Reading a Nanobody Interface, One Substitution at a Time

Arg42 of the target sits in a helix with a mixed neighbourhood: the acidic Asp38 and Asp39 on one side, the basic Arg43 and the aromatic Phe46 on the other. The target is a mobile element protein from Hyphomicrobiales, and the binder is a nanobody. In the starting model, the binder's Asp33 (CDR1) forms a salt bridge with Arg42, Leu52 (CDR2) and Leu99, Leu101 and Leu108 (CDR3) also touch it, and Ala50 and Thr59 (CDR2) rest on Phe46. Structures and outcomes here, whether gains, losses or ties, are all computed, not measured. Residues are numbered sequentially along each chain.

Target sequence: MPTSSCYGLSPTNEEERIYLESLIREDFERCHPDDTFDDLKRRASFSKEDKGLLRDWMAVAARRAAADPARTSRLTTAA

Starting nanobody, the first baseline: QVQLQESGGGLVQPGGSLTLSCAASGYPFSDLDLGWFRQAPGKENEGVAAILGYRGRTTYADSVKGRFTISRDNAKDTVYLRMNSLKPEDTAIYYCASLTLSGPGSVLKLYWGQGTQVTVSS

Here is the predicted structure of the unmutated complex.
């Protein structure tokens, strides 16, 4: 994966969203074989149930991102 | 470039019915995921109903479930919103929108029509 600096002109929330979704998309679709994550994203503007489901899966993604050693080393920000 | 044209709005009494139409052009219709949104004065936009994908799956906001029906006619490239049991709270400008995932990361983008006014009043 390419490394990006977090200090200057780092990529936007869009790249973070792509990464987060990659951590959970396959599992979501395995758990919901008649659905896709993209269709959940479309439905989340309408029903509270789907909005909540999307929020919950993105929280799983965020926890996985925090535990990902490859992602941690790519961020390179001094602590 | 998809173009969407809403029609069918108007003034109706509480308890009445109205059907909105959204004609689509400039993109293959069978590939579109389409939805209706509304905005009442002083309120944020609210998703109302959508019809998704090749199977025509539908979803509805809780506030309209059981009263509104979304459908599509692929021969006419048109989506309909049949609204029954209308209430004053349904008064709003109603917009048809495509629910397109585009760009890096499949970001949901909404391409809007011009809107049609629905007024429910005695």
């Amino acid at each position: 994966m390419p490394t990006s600096s977090c200090y200057g002109l780092s990529p936007t929330n869009e790249e973070e969203r792509i990464y987060l979704e990659s951590l959970i998309r396959e599992d979501f679709e395995r758990c919901h074989p008649d659905d896709t994550f993209d269709d959940l994203k479309r439905r989340a503007s309408f029903s509270k149930e789907d909005k909540g489901l999307l929020r919950d899966w993105m929280a799983v993604a965020a926890r996985r991102a925090a535990a990902d050693p490859a992602r941690t080393s790519r961020l390179t920000t001094a602590a | 470039q998809v173009q969407l044209q809403e029609s069918g709005g108007g003034l109706v009494q509480p308890g009445g019915s109205l059907t909105l139409s959204c004609a689509a052009s400039g993109y293959p219709f069978s590939d579109l995921d389409l939805g209706w949104f509304r905005q009442a004065p002083g309120k944020e936009n609210e998703g109302v109903a959508a019809i998704l994908g090749y199977r025509g799956r539908t979803t509805y906001a809780d506030s309209v479930k059981g009263r509104f029906t979304i459908s599509r006619d692929n021969a006419k490239d048109t989506v309909y919103l049949r609204m029954n049991s209308l209430k004053p709270e349904d008064t709003a400008i109603y917009y048809c929108a495509s629910l397109t995932l585009s760009g890096p990361g499949s970001v949901l983008k909404l391409y809007w029509g011009q809107g049609t006014q629905v007024t429910v009043s005695s």

1. What happens when A50W in CDR2 is paired with P104R in CDR3? Prediction: the pair is harmful, and the baseline stays. In the baseline, the binder's Ala50 touches target Phe46 and Pro104 touches target Ile18. The candidate has no reliable modelled placement, so its new contacts are unknown. Tryptophan is far larger than alanine and may not fit against Phe46, but the pair cannot be separated.

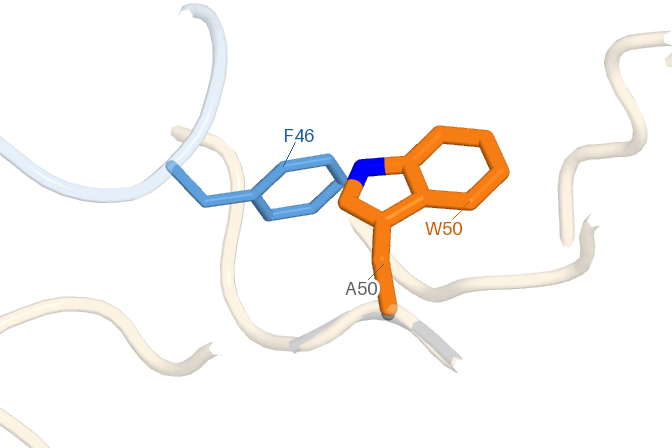
A50W near target Phe46, laid onto the earlier design's pose, with the old side chain gray, the new one orange and the target blue. Each close-up shows one of several predicted models, with close polar atoms joined by dashes; the text counts only contacts that most of the models share.

2. Can the binder give up its salt bridge to Arg42 through D33S in CDR1? Prediction: yes, the substitution is helpful, and Ser33 joins the baseline. Asp33 pairs with target Arg42 through opposite charges, while the small, neutral Ser33 only grazes it. The contacts do not explain the gain; on paper, an attraction is lost.

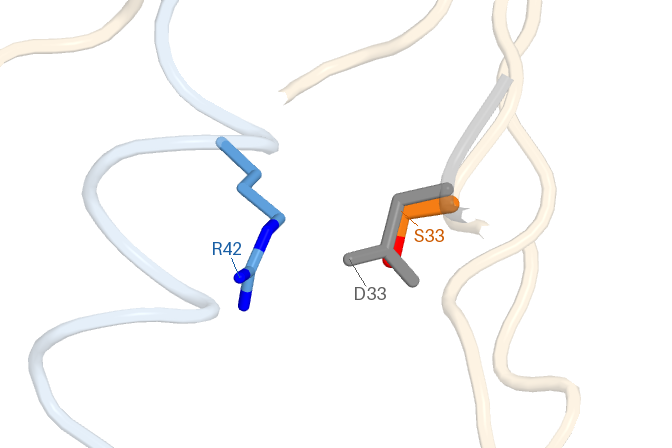
D33S in CDR1, beside target Arg42.

3. What if S33D returns alongside two CDR3 substitutions, L101I and G105T? Prediction: the candidate is inferior by the score, so the baseline stands. Before the change, the binder's Leu101 touches target Asp38 and Arg42, and the backbone of Gly105 hydrogen-bonds to Lys41. Afterwards the model offers no trustworthy pose. Threonine adds bulk where glycine has no side chain, which may disturb the loop, though any of the three could be responsible.

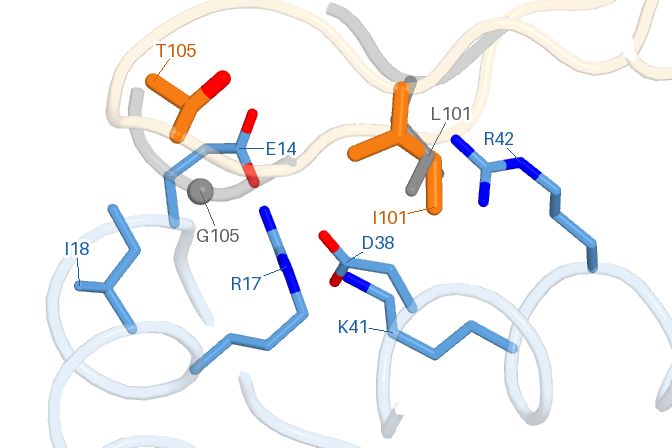
L101I and G105T in CDR3, near target Asp38, Lys41 and Arg42.

4. How does the baseline take D31R and S33D in CDR1 together with L52F in CDR2? Prediction: badly; the candidate is much less likely to bind, by the model, and is dropped. Asp31 has no steady target contact and Ser33 barely meets Arg42, but Leu52 lies against target Asp39, Arg42 and Arg43. No dependable pose replaces this arrangement. Phenylalanine's larger ring may fit poorly at position 52, though the trio hides each one's share.

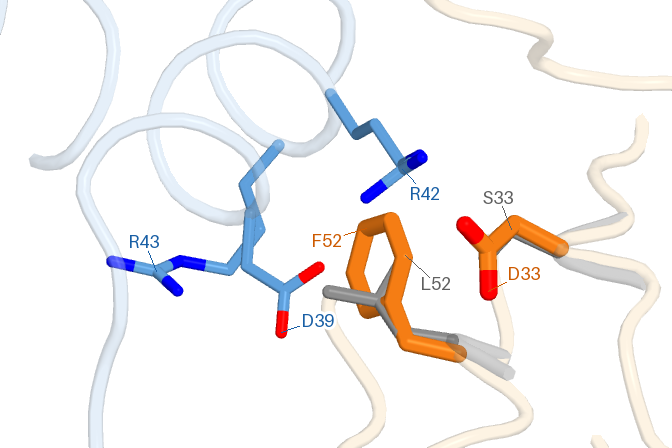
S33D and L52F near target Asp39, Arg42 and Arg43, laid onto the earlier design's pose.

5. Is there room for larger side chains through G35M in CDR1 and T59F in CDR2? Prediction: the pair is strongly harmful, and the baseline is kept. Gly35 comes only lightly near target Phe46, whereas Thr59 touches Arg43 and Phe46 and hydrogen-bonds to Asp50. The candidate's own contacts cannot be read with confidence. Both newcomers are much bulkier, so crowding is a reasonable inference, without showing which one matters more.

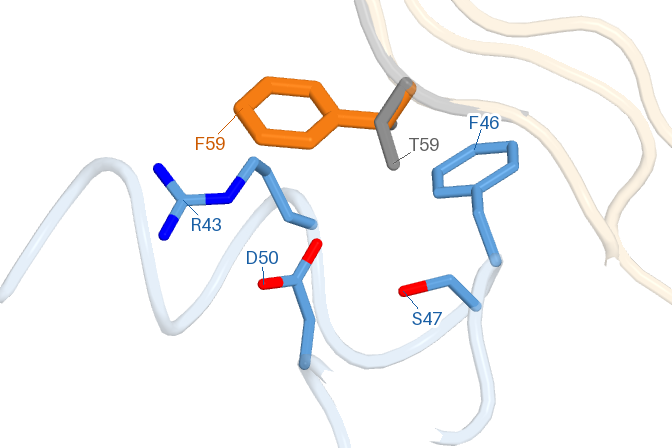
T59F near target Arg43, Phe46 and Asp50, laid onto the earlier design's pose.

6. What does R55F in CDR2 do, with nothing else changed? Prediction: it is far inferior by the score, and Arg55 remains. The arginine side chain hydrogen-bonds to the backbone of target Asp34, in a loop that also holds Asp35. Phenylalanine has neither the positive charge nor the hydrogen-bonding group, which probably explains the loss. Since the substitution stands alone, the drop belongs to it, although its modelled pose is unreliable.

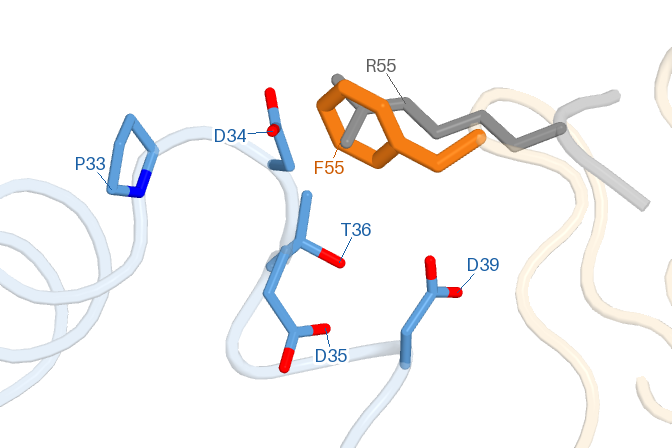
R55F in CDR2, near target Asp34, Asp35 and Thr36.

7. Now take Y54R in CDR2 with L101I in CDR3: does either disturb the interface? Prediction: the pair is helpful, and both enter the baseline. Position 54 has no steady target contact before or after, and Ile101 keeps leucine's contacts with target Asp38 and Arg42. Elsewhere, the binder's Ser106 gains a hydrogen bond to Arg25. That may contribute, but the contacts do not say which substitution earns the gain.

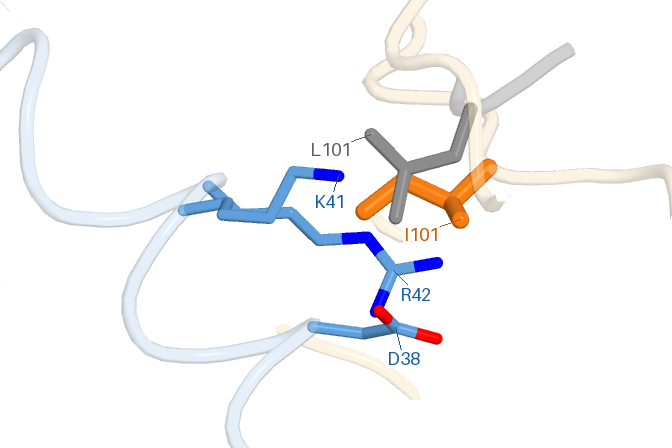
L101I in CDR3, beside target Asp38 and Arg42.

8. Do more hydrophobic side chains in CDR3, P104I and L110F, add anything? Prediction: the pair is harmless, with no real change, so the baseline is not replaced. Position 104 lacks a steady target contact either way, while Phe110 just reaches Ser45. Ser33 settles more fully on Arg42, but the backbone of Gly105 loses a hydrogen bond to Arg17. These small shifts may offset each other.

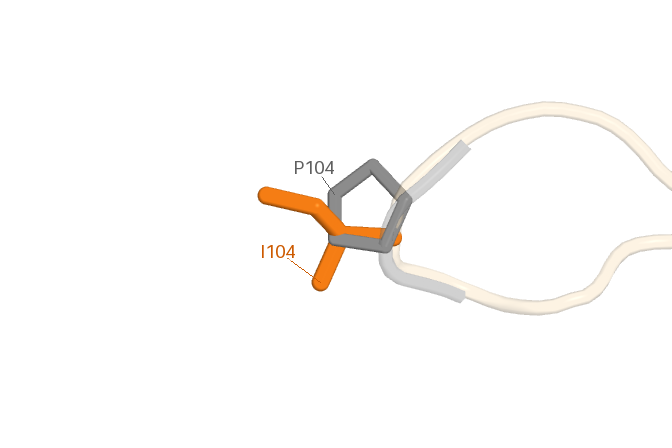
P104I in CDR3, with no target residue close enough to be drawn.

9. Could T59Y in CDR2 and L99I in CDR3 improve the contacts around Phe46? Prediction: no, the candidate is much less likely to bind, by the model, and goes no further. In the baseline, both Thr59 and Leu99 touch target Phe46; Thr59 also meets Arg43, and Leu99 meets Arg42 and hydrogen-bonds to it through its backbone. No firm pose shows what replaces them. Tyrosine's size at position 59 is one plausible problem, but L99I is not cleared.

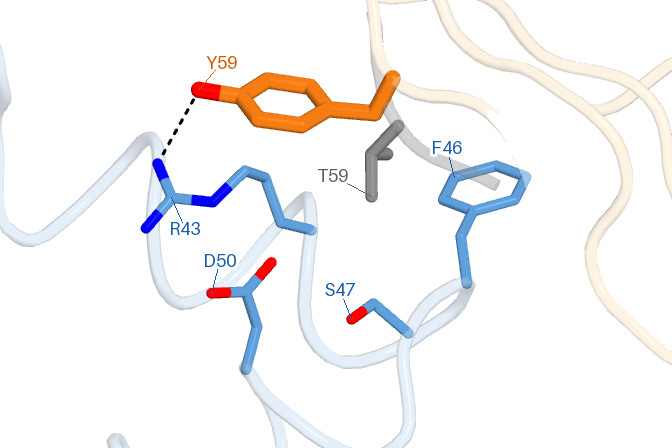
T59Y in CDR2, near target Arg43, Phe46 and Asp50.

10. If Arg42 is positive, do two glutamates, S33E in CDR1 and L99E in CDR3, suit it? Prediction: the pair is strongly harmful, and the baseline holds. Ser33 only brushes Arg42, but Leu99 touches both Arg42 and the aromatic Phe46. The model cannot place the candidate convincingly. A charged glutamate is a poor substitute for leucine against Phe46, which may outweigh any attraction to Arg42; the two effects remain entangled.

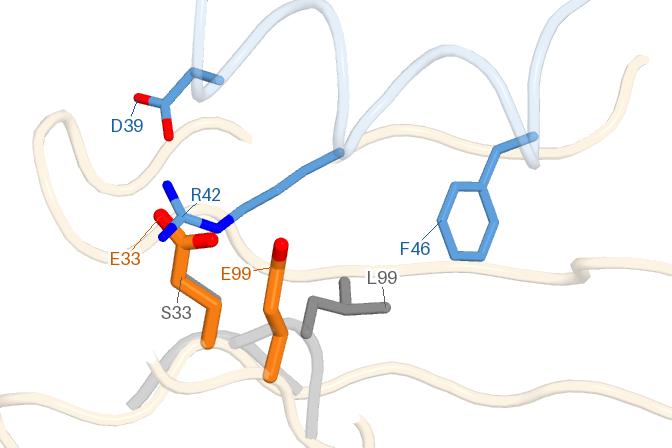
S33E and L99E near target Asp39, Arg42 and Phe46, laid onto the earlier design's pose.

11. What if L110F is tried again in CDR3, this time with S106N? Prediction: the candidate is superior by the score and becomes the baseline. Ser106 hydrogen-bonds to target Arg25; Asn106 instead touches Arg25 and Asp38 and hydrogen-bonds to Asp38, keeping its backbone bond to Lys41. Phe110 grazes Ser45, Ser33 gains contact with Arg42, and Gly105 loses its bond to Arg17, all as in candidate 8. Asn106's polar contacts may therefore matter, though S106N is not tested alone.

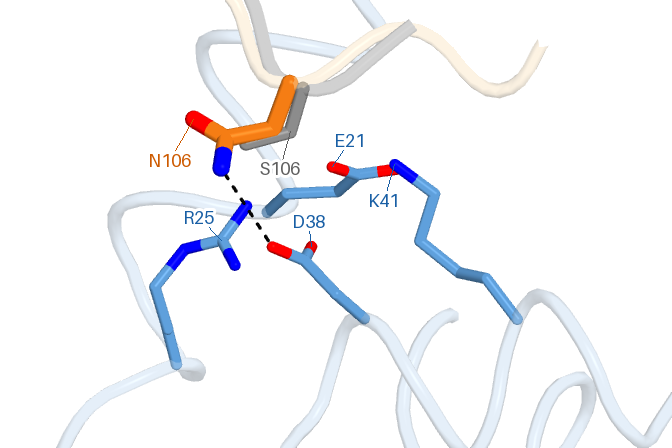
S106N in CDR3, near target Arg25, Asp38 and Lys41.

12. Does S33D now pay off, accompanied by P104I? Prediction: the pair is harmful, and the baseline remains. Asp33 regains the salt bridge to target Arg42 but also sits near the like-charged Asp39. Position 104 only skims Ile18 before and after. Meanwhile Asn106 loses its contacts with Arg25 and Asp38, a loss that may cost more than the salt bridge returns.

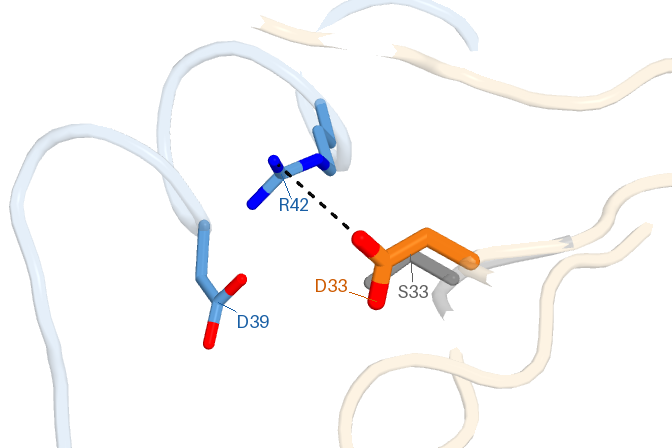
S33D in CDR1, between target Asp39 and Arg42.

13. What does L52Y do alone in CDR2? Prediction: it is far inferior by the score, so Leu52 stays. Leucine touches target Asp39, Arg42 and Arg43; the tyrosine version has no credible pose to compare. Tyrosine is larger and carries a polar hydroxyl, so a poor fit is likely. With no partner substitution, the loss is its own.

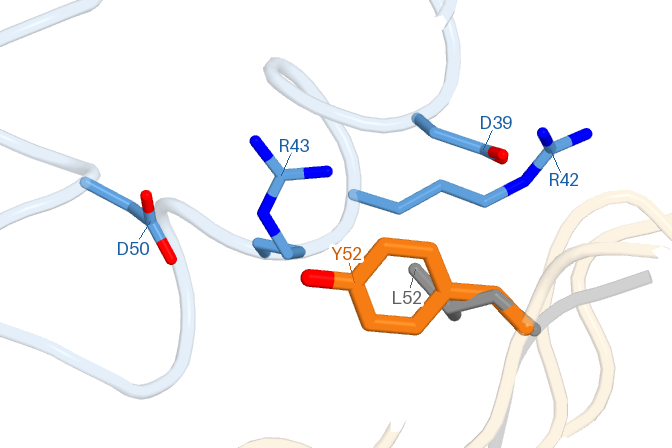
L52Y near target Asp39, Arg42 and Arg43, laid onto the earlier design's pose.

14. How do T59D in CDR2 and L108I and F110S in CDR3 fare together? Prediction: they are strongly harmful as a set, and none is adopted. Thr59 touches target Arg43 and Phe46, Leu108 touches Arg42, and Phe110 grazes Ser45. The resulting pose is too uncertain to interpret. Aspartate's charge could suit Arg43 but not the aromatic Phe46, a possible reason that leaves the other two unjudged.

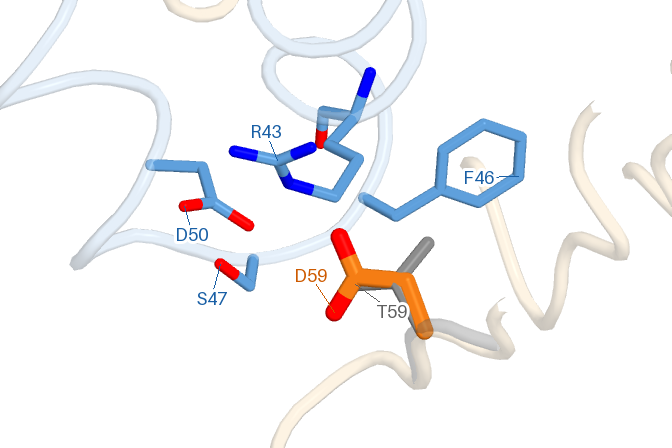
T59D near target Arg43, Phe46 and Asp50, laid onto the earlier design's pose.

15. Suppose S33D comes with G53K in CDR2 and N106G in CDR3. Prediction: the candidate is more likely to bind, by the model, and all three join the baseline. Asp33 again pairs with target Arg42 near Asp39, and Lys53 makes no steady contact. Gly106 gives up asparagine's side-chain contacts but keeps the backbone hydrogen bond to Lys41. Arg54 now hydrogen-bonds to the backbone of Asp34 and touches Thr36, which may help; no single substitution can claim the gain.

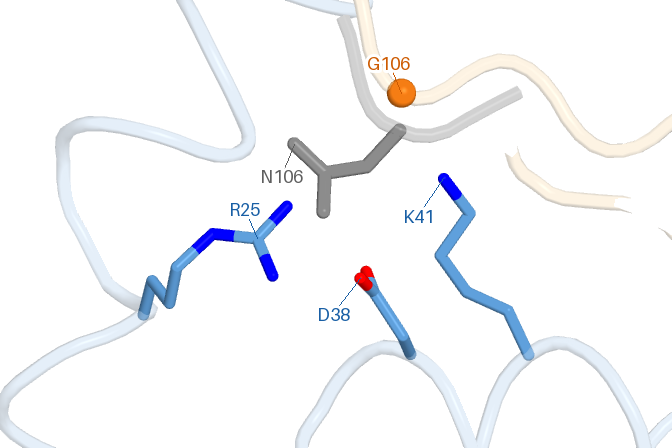
N106G in CDR3, near target Arg25, Asp38 and Lys41.

16. Does D33S help once more, this time beside G105I in CDR3? Prediction: the pair is strongly harmful, and the baseline is unchanged. Asp33 holds its salt bridge to target Arg42, and Gly105 lightly meets Ile18. No solid pose follows. Isoleucine is much bulkier than glycine and may strain the loop, but losing Asp33 could matter too.

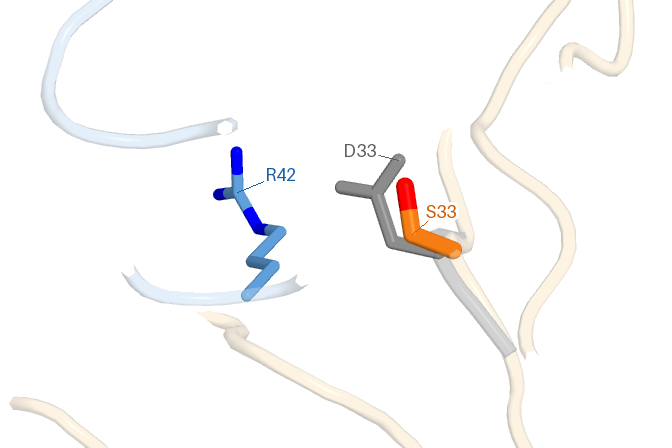
D33S beside target Arg42, laid onto the earlier design's pose.

17. Finally, can L52F in CDR2 work when paired with I101L in CDR3? Prediction: no, the candidate is far inferior by the score and is set aside. Phe52 keeps target Arg42 and Arg43 but loses Asp39, while Leu101 retains isoleucine's contacts with Asp38 and Arg42. Farther off, the binder's Asp62 loses Lys48 and Trp112 loses Pro2. The larger ring at position 52 may cause these shifts, though the pairing leaves doubt.

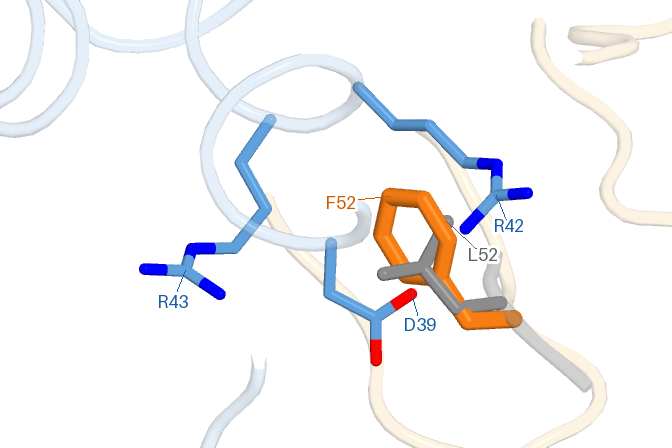
L52F in CDR2, near target Asp39, Arg42 and Arg43.

The best design overall is candidate 15, predicted to be far superior to the start. It differs by G53K, Y54R, L101I, S106G and L110F.

Final nanobody: QVQLQESGGGLVQPGGSLTLSCAASGYPFSDLDLGWFRQAPGKENEGVAAILKRRGRTTYADSVKGRFTISRDNAKDTVYLRMNSLKPEDTAIYYCASLTISGPGGVLKFYWGQGTQVTVSS

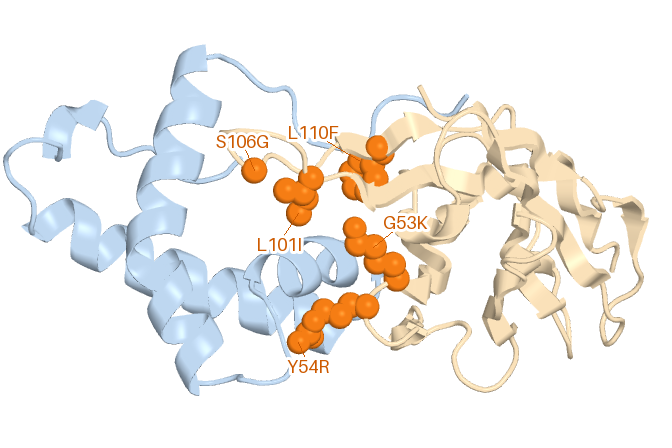
The whole final complex, with the target pale blue, the binder pale orange and the side chains that differ from the start shown as orange spheres.

What does this target want from a binder? Around Arg42 and Phe46, the predictions favor compact, uncharged side chains: Ala50, Leu52, Thr59 and Leu99. Leu52 has the firmest support, since L52Y fails alone and L52F appears only in losing sets. Phenylalanine, tyrosine and aspartate at position 59 all lose too, but always in company. Position 101 accepts leucine or isoleucine with the same contacts.

Facing the acidic loop at Asp34 and Asp35, the predictions favor positive charge. Arg55 is the clearest case, as R55F is strongly harmful alone; in the final model Arg54 and Arg57 also engage this loop. Near Lys41, position 106 works through its backbone, so even glycine serves there.

Position 33 stays unsettled: serine helps alone early on, yet aspartate belongs to the best design. It is best judged in context, not by its salt bridge alone. What to avoid, as the predictions have it, is bulk at position 52 and the loss of arginine at 55; added bulk at 50, 59 or 105 and charge at 99 are also suspect, though never tested alone.